# Binding beside a glutamate: a minibinder for an SMP-30 family protein

Let's begin with a glutamate. It sits where a strand gives way to a largely nonpolar loop on our target, an SMP-30/gluconolactonase/LRE family protein from Pseudomonadota. Facing it is a minibinder of 63 residues.

Here is the target: PAIRKDAFITGLMHEGPNREAGALYRYDSELNAQTIQRNIALPNGLAWSEDGHTLFFVDSIARSIFRAAYTPNGELEAVMRFAETPAGLGRPDGIALDRAGGLWVCMFNGGCLLRYDRNGSLGECVAMPVPRPTSCCFGEEGLETLFITTARFAMTPSELAEYPDSGDLFAIRPAIAGVPRHLFKECKMGR

And the starting binder: GISVKVEKSPSNIDITIKADTNDKKKADKVGKETAKEVRKKYPDTKIYVVIILKDGPYLLDVD

Computed backbone of the complex, before any changes:
Amino acid sequence: PAIRKDAFITGLMHEGPNREAGALYRYDSELNAQTIQRNIALPNGLAWSEDGHTLFFVDSIARSIFRAAYTPNGELEAVMRFAETPAGLGRPDGIALDRAGGLWVCMFNGGCLLRYDRNGSLGECVAMPVPRPTSCCFGEEGLETLFITTARFAMTPSELAEYPDSGDLFAIRPAIAGVPRHLFKECKMGR
Amino acid sequence: GISVKVEKSPSNIDITIKADTNDKKKADKVGKETAKEVRKKYPDTKIYVVIILKDGPYLLDVD
């Protein structure tokens, strides 16, 4: 019944005096919202396992990546911290999952991407020529290319002079291909 | 020079070594020595060593 994805999940940071107001919301095909995870200081990257039963999500302020079971009813269960990113490498932003269960993490103001293995152990760091990678996504035939967006917003003139390629799209070819993505905005067969 | 910062977090101890050169051999040596000292104090906690040279960051394997 819910195999064809008719909902999406997004994180919203709530402004104002409530510091822990951020949350993840699930929207169904009629745009009805359901809160599925509370108390996320800065919700960011999201990634689904290929079978759709596991959701990874980022809290950028907590420098943490969480993993949860996604039930047939659209709820999260067994939420656990999958990984905590190193303090010296900025904050985690976008993420992407590969076929070995590894997770690539864009490190905003860290100037790198990190790869965690399926057990949450950090094993790889790929330096970027710019400090602010923001999002990444596998693409091209075979999902063998990891595309990486980067930001220049709020960079000082000195930073832009040092990192003139800030804002460019980058690509790398990891040894392990990515998993297909299932996003609300993607075309579905039969629409 | 080389700066060394050791930070404790809920899940790990992060050692950040930052240098304004690309002297990997010296930075790796400092990283390994620092991890040894930290392990004496925290023998059961995961340690990550991040080295940031002029050319960018990398991880040092200390396990």

Every structure here, and every verdict on whether a swap helps, hurts or leaves binding alone, is computed rather than measured.

That glutamate is the target's E84, and the binder's S9 and S11 hydrogen-bond to it. Next door, binder strands lie against the target's P86, A87 and L89, and reach on to its L122 and C125. Each design modifies the current lead, initially this starting binder.

## The binder's loop and neighboring strands

We start with N12P, in a binder loop, and it ranks far worse. The asparagine only grazes the target's E84, yet with proline the binder has no reliable placement. Proline restricts the backbone and removes its amide hydrogen, so the loop's shape may be what suffers.

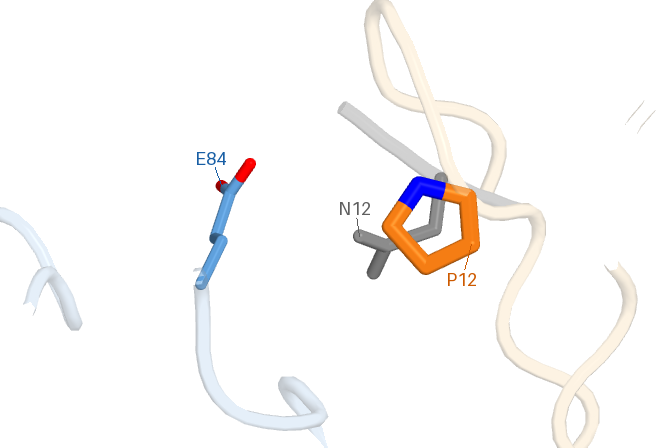
N12P beside the target's E84, with the old side chain gray, the new one orange and the target blue. Only one of the repeated predictions is pictured each time, with dashes for its possible hydrogen bonds; a bond that most other predictions lack is treated as absent in the text.

T16L, on the second strand, scores below the current lead. Threonine just brushes the target's G88, while leucine rests against both A87 and G88. Meanwhile, the binder's S11 loses its packing and backbone hydrogen bond with the target's E84. Perhaps the larger side chain gains contact at the loop's expense.

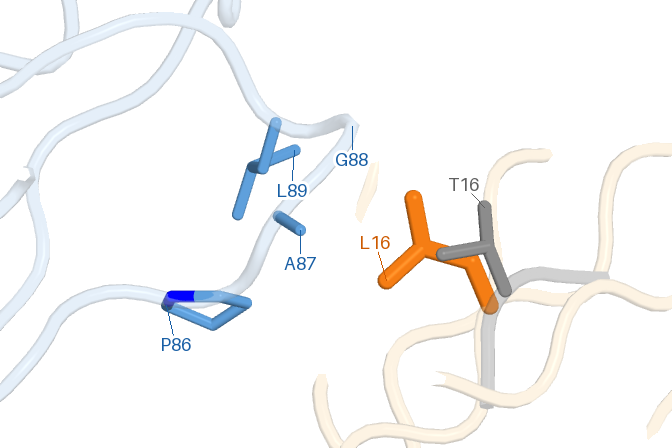
T16L with the target's P86, A87, G88 and L89.

With V50I, on the third strand, predicted binding is reduced. Both side chains meet the target's P86 and L89, and the binder's I52 and L59 gain contacts. But the binder's E7 and D14 lose their hold on the target's A87, and S11 stops packing against E84. The extra carbon may nudge the binder out of place.

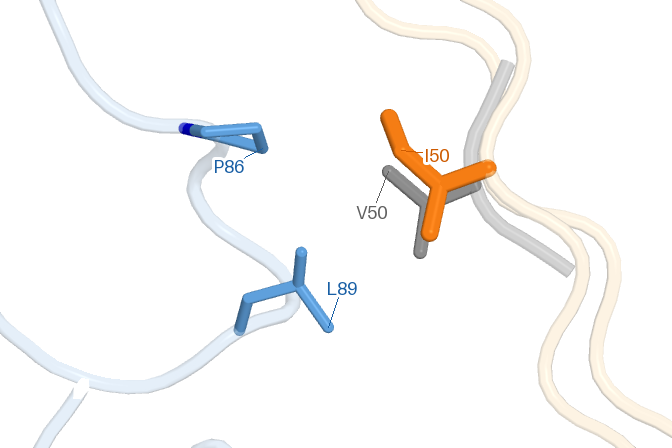
V50I opposite the target's P86 and L89.

Back in the loop, S11L ranks far worse. Serine sits against the target's E84 and hydrogen-bonds to it through both backbone and side chain. Leucine has no hydroxyl to offer a carboxylate, and no convincing complex emerges, which suggests that this spot suits a small polar residue.

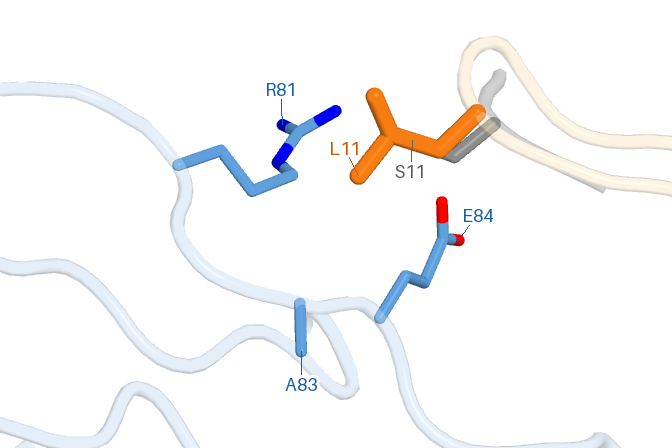
S11L near the target's R81, A83 and E84.

N12R is predicted to weaken binding sharply. You might expect arginine to turn asparagine's faint contact with the target's E84 into a salt bridge, but the binder's position becomes uncertain. An opposite charge nearby is apparently not enough.

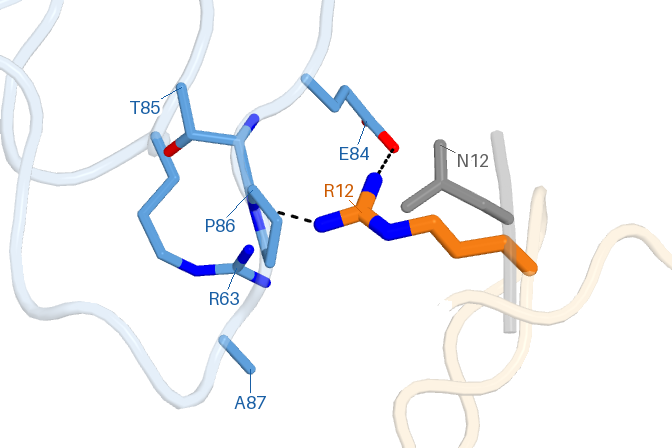
N12R with the target's R63 and residues E84 through A87.

V50A leaves predicted binding essentially unchanged, so the current lead stays. Alanine keeps valine's contact with the target's L89 and gives up P86. The binder's I52 also settles against L89, possibly compensating, while its E7 slips off the target's A87.

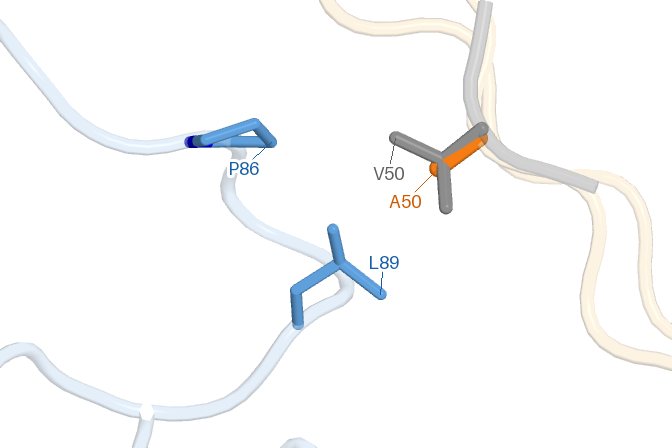
V50A beside the target's P86 and L89.

D14E+V50I, on the second and third strands, scores far below the current lead. Aspartate lies against the target's P86 and hydrogen-bonds to the backbone of A87, while valine covers P86 and L89. The new design gives no trustworthy contacts. Since V50I alone costs less, lengthening the acidic side chain probably adds to the damage.

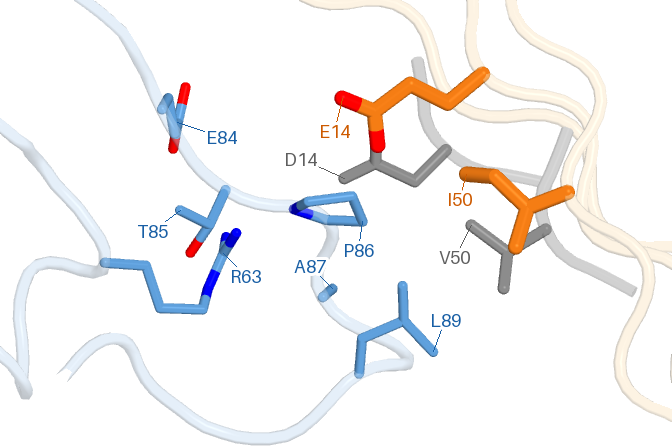
D14E+V50I with target residues including E84, P86, A87 and L89.

For V50G, predicted affinity is lower. Glycine removes the side chain that meets the target's P86 and L89, and the binder cannot be placed with confidence. Alanine is tolerated, so a methyl group may be the minimum needed, or glycine may loosen the strand.

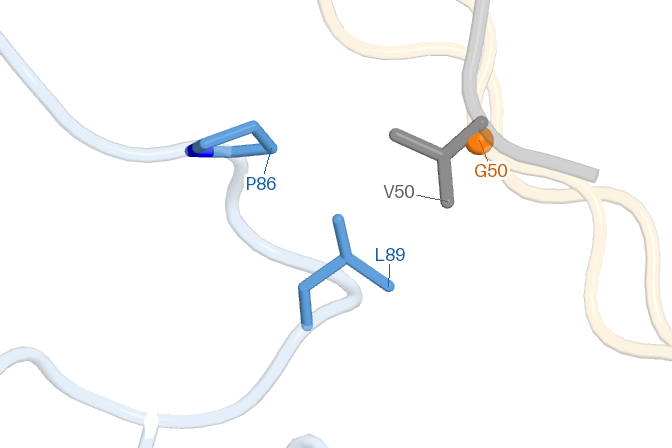
V50G facing the target's P86 and L89.

## The second and fourth strands

D14E+L59Q ranks far worse. In the current lead, D14 bonds to the target's backbone at A87, and L59, on the fourth strand, nestles against the target's L122 and C125. No dependable pose survives. Glutamine seems a poor match for that nonpolar patch, but neither swap is tested alone.

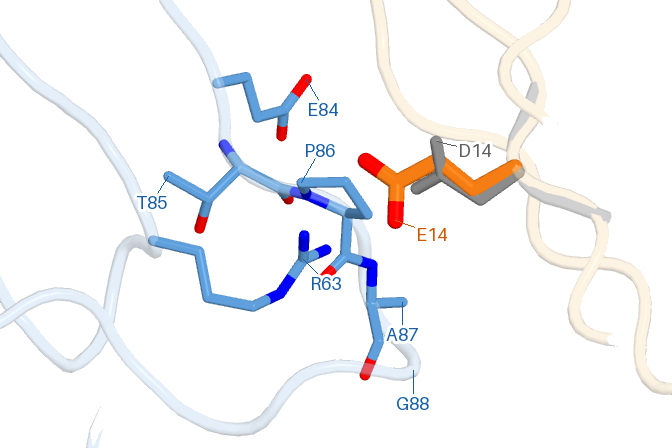
D14E, laid onto the earlier design's pose, with the target's R63 and E84 through G88.

With D14H+L59N, predicted affinity is much lower. A ring replaces the carboxylate at the target's A87, and a short amide replaces the leucine at its L122 and C125. Either could spoil the fit, and the modelled complex is too uncertain to tell us which.

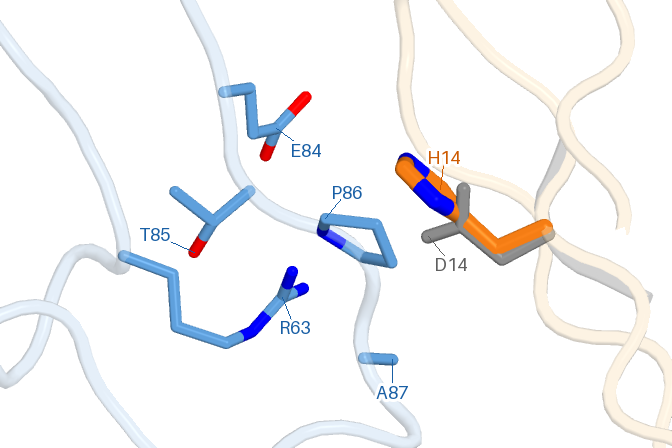
D14H, superimposed on the earlier design's pose, near the target's R63, E84, P86 and A87.

P57G+L59M, both on the fourth strand, greatly reduces predicted binding. The proline ring lies among the target's L89, C112, C125 and A127, with leucine alongside at L122 and C125. After the swaps there is no clear docking position. Losing the ring is a plausible cause, though the more flexible methionine may contribute.

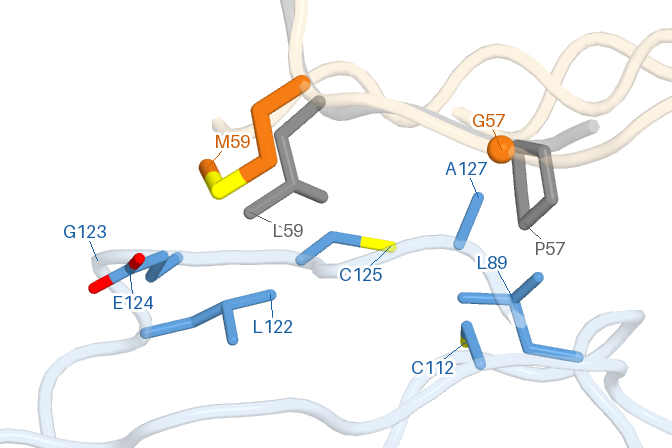
P57G+L59M among target residues including L89, C112, L122, C125 and A127.

## Around the target's E84

P10V, in the binder's loop, ranks better and becomes the current lead. Proline hardly reaches the target's R81 and E84, whereas valine leans on R81 and makes a backbone hydrogen bond to E84. Valine has the backbone amide hydrogen that proline lacks, which may explain the gain. The binder's S9 also switches its hydrogen bond from E84 to the target's R63.

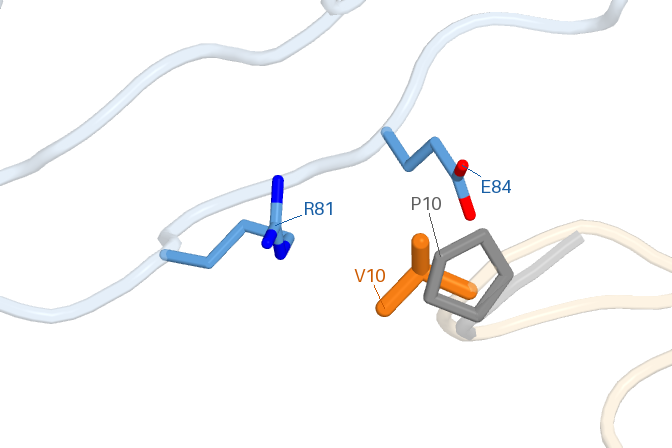
P10V beside the target's R81 and E84.

E7Q, on the first strand, scores about level with the current lead and is not kept. In this comparison, glutamate and glutamine both merely skim the target's A87, so the charge seems to matter little.

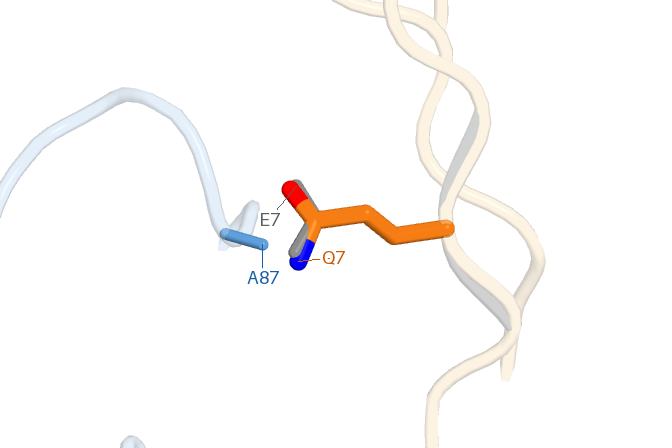
E7Q next to the target's A87.

N12Q is predicted to strengthen binding, and it joins P10V in the current lead. Where asparagine scarcely meets the target's E84, glutamine packs against it and hydrogen-bonds to its backbone. The binder's S11 also picks up a hydrogen bond to E84. One more methylene seems to put a neutral amide within reach, something neither proline nor arginine supplies.

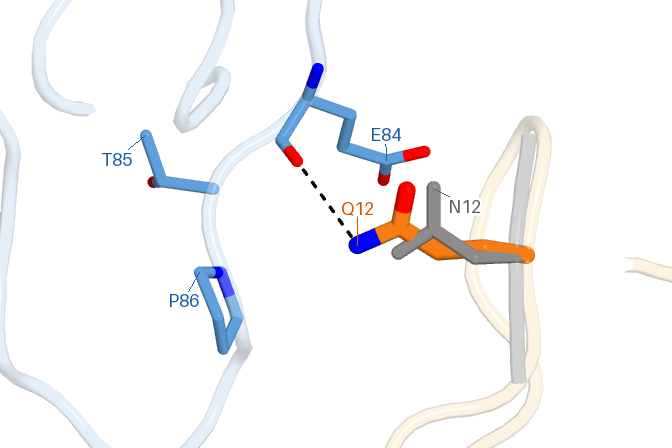
N12Q with the target's E84, T85 and P86.

E7H+Q12K ranks far worse. In the current lead, E7 rests on the target's A87 and Q12 bonds to the backbone of its E84; with both replaced, no credible arrangement is found. Lysine echoes the arginine result, hinting that positive charge is unwelcome at position 12, but histidine may share the blame.

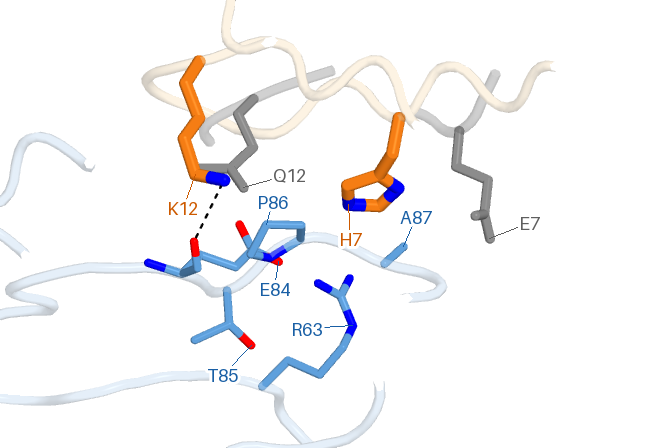
E7H+Q12K with the target's R63 and E84 through A87.

With S9G+D61K, both in binder loops, predicted binding is improved, and both swaps are carried forward. Glycine gives up serine's hydrogen bond to the target's R63 and only brushes E84. Lysine grazes the target's G123, where aspartate has no lasting contact. Elsewhere, the binder's V10 renews its packing on the target's R81, and its D14 comes close to the like-charged E84. These contacts don't clearly explain the gain, and we can't credit either swap alone.

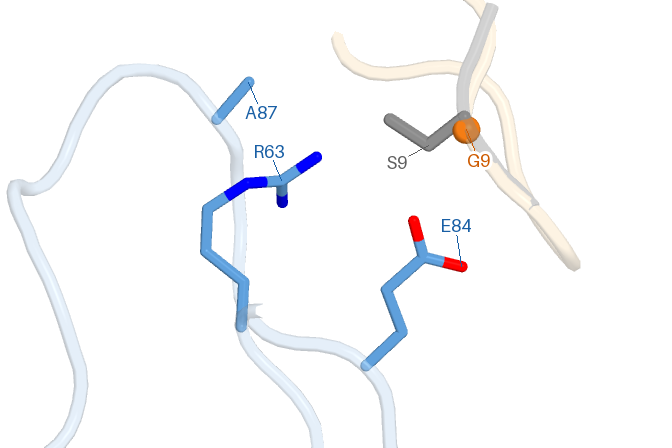
S9G near the target's R63, E84 and A87.

## The interface as a whole

The best design, then, is S9G+P10V+N12Q+D61K. It ranks far better than the start, and its interface is predicted with confidence.

Its sequence is: GISVKVEKGVSQIDITIKADTNDKKKADKVGKETAKEVRKKYPDTKIYVVIILKDGPYLLKVD

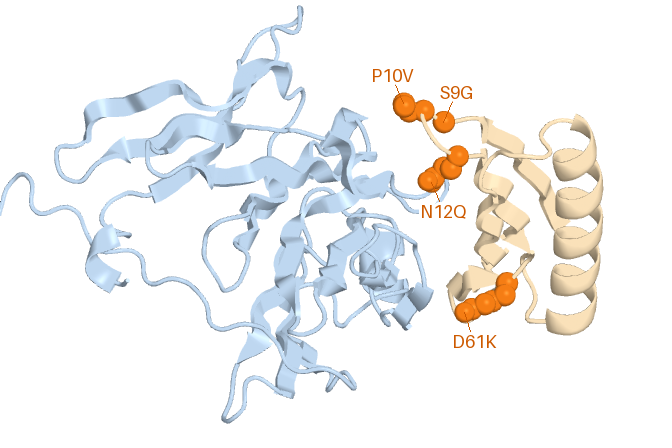
The final complex, with the target pale blue, the binder pale orange and the side chains changed from the start as orange spheres.

So what does this target want? Around its E84, the predictions favor a binder loop rich in hydrogen bonds: valine at 10, bonding through its backbone and touching the target's R81; a small hydroxyl at 11; and glutamine's long, neutral amide at 12. Glycine at 9 and lysine at 61 are supported only as a pair.

Along the binder's strands, they favor keeping aspartate at 14, which bonds to the target's A87 backbone and, in the final model, forms a salt bridge with its R63. Position 50 suits a small nonpolar side chain, valine or alanine. The binder's P57 and L59 cover the nonpolar patch around the target's C125, and its Y48, never varied, packs and hydrogen-bonds at the target's L122.

The predictions argue against leucine at binder positions 11 or 16, proline or arginine at 12, and isoleucine or glycine at 50. They also disfavor lysine at 12 and the replacements tried at 14, 57 and 59, though that evidence comes only from paired swaps.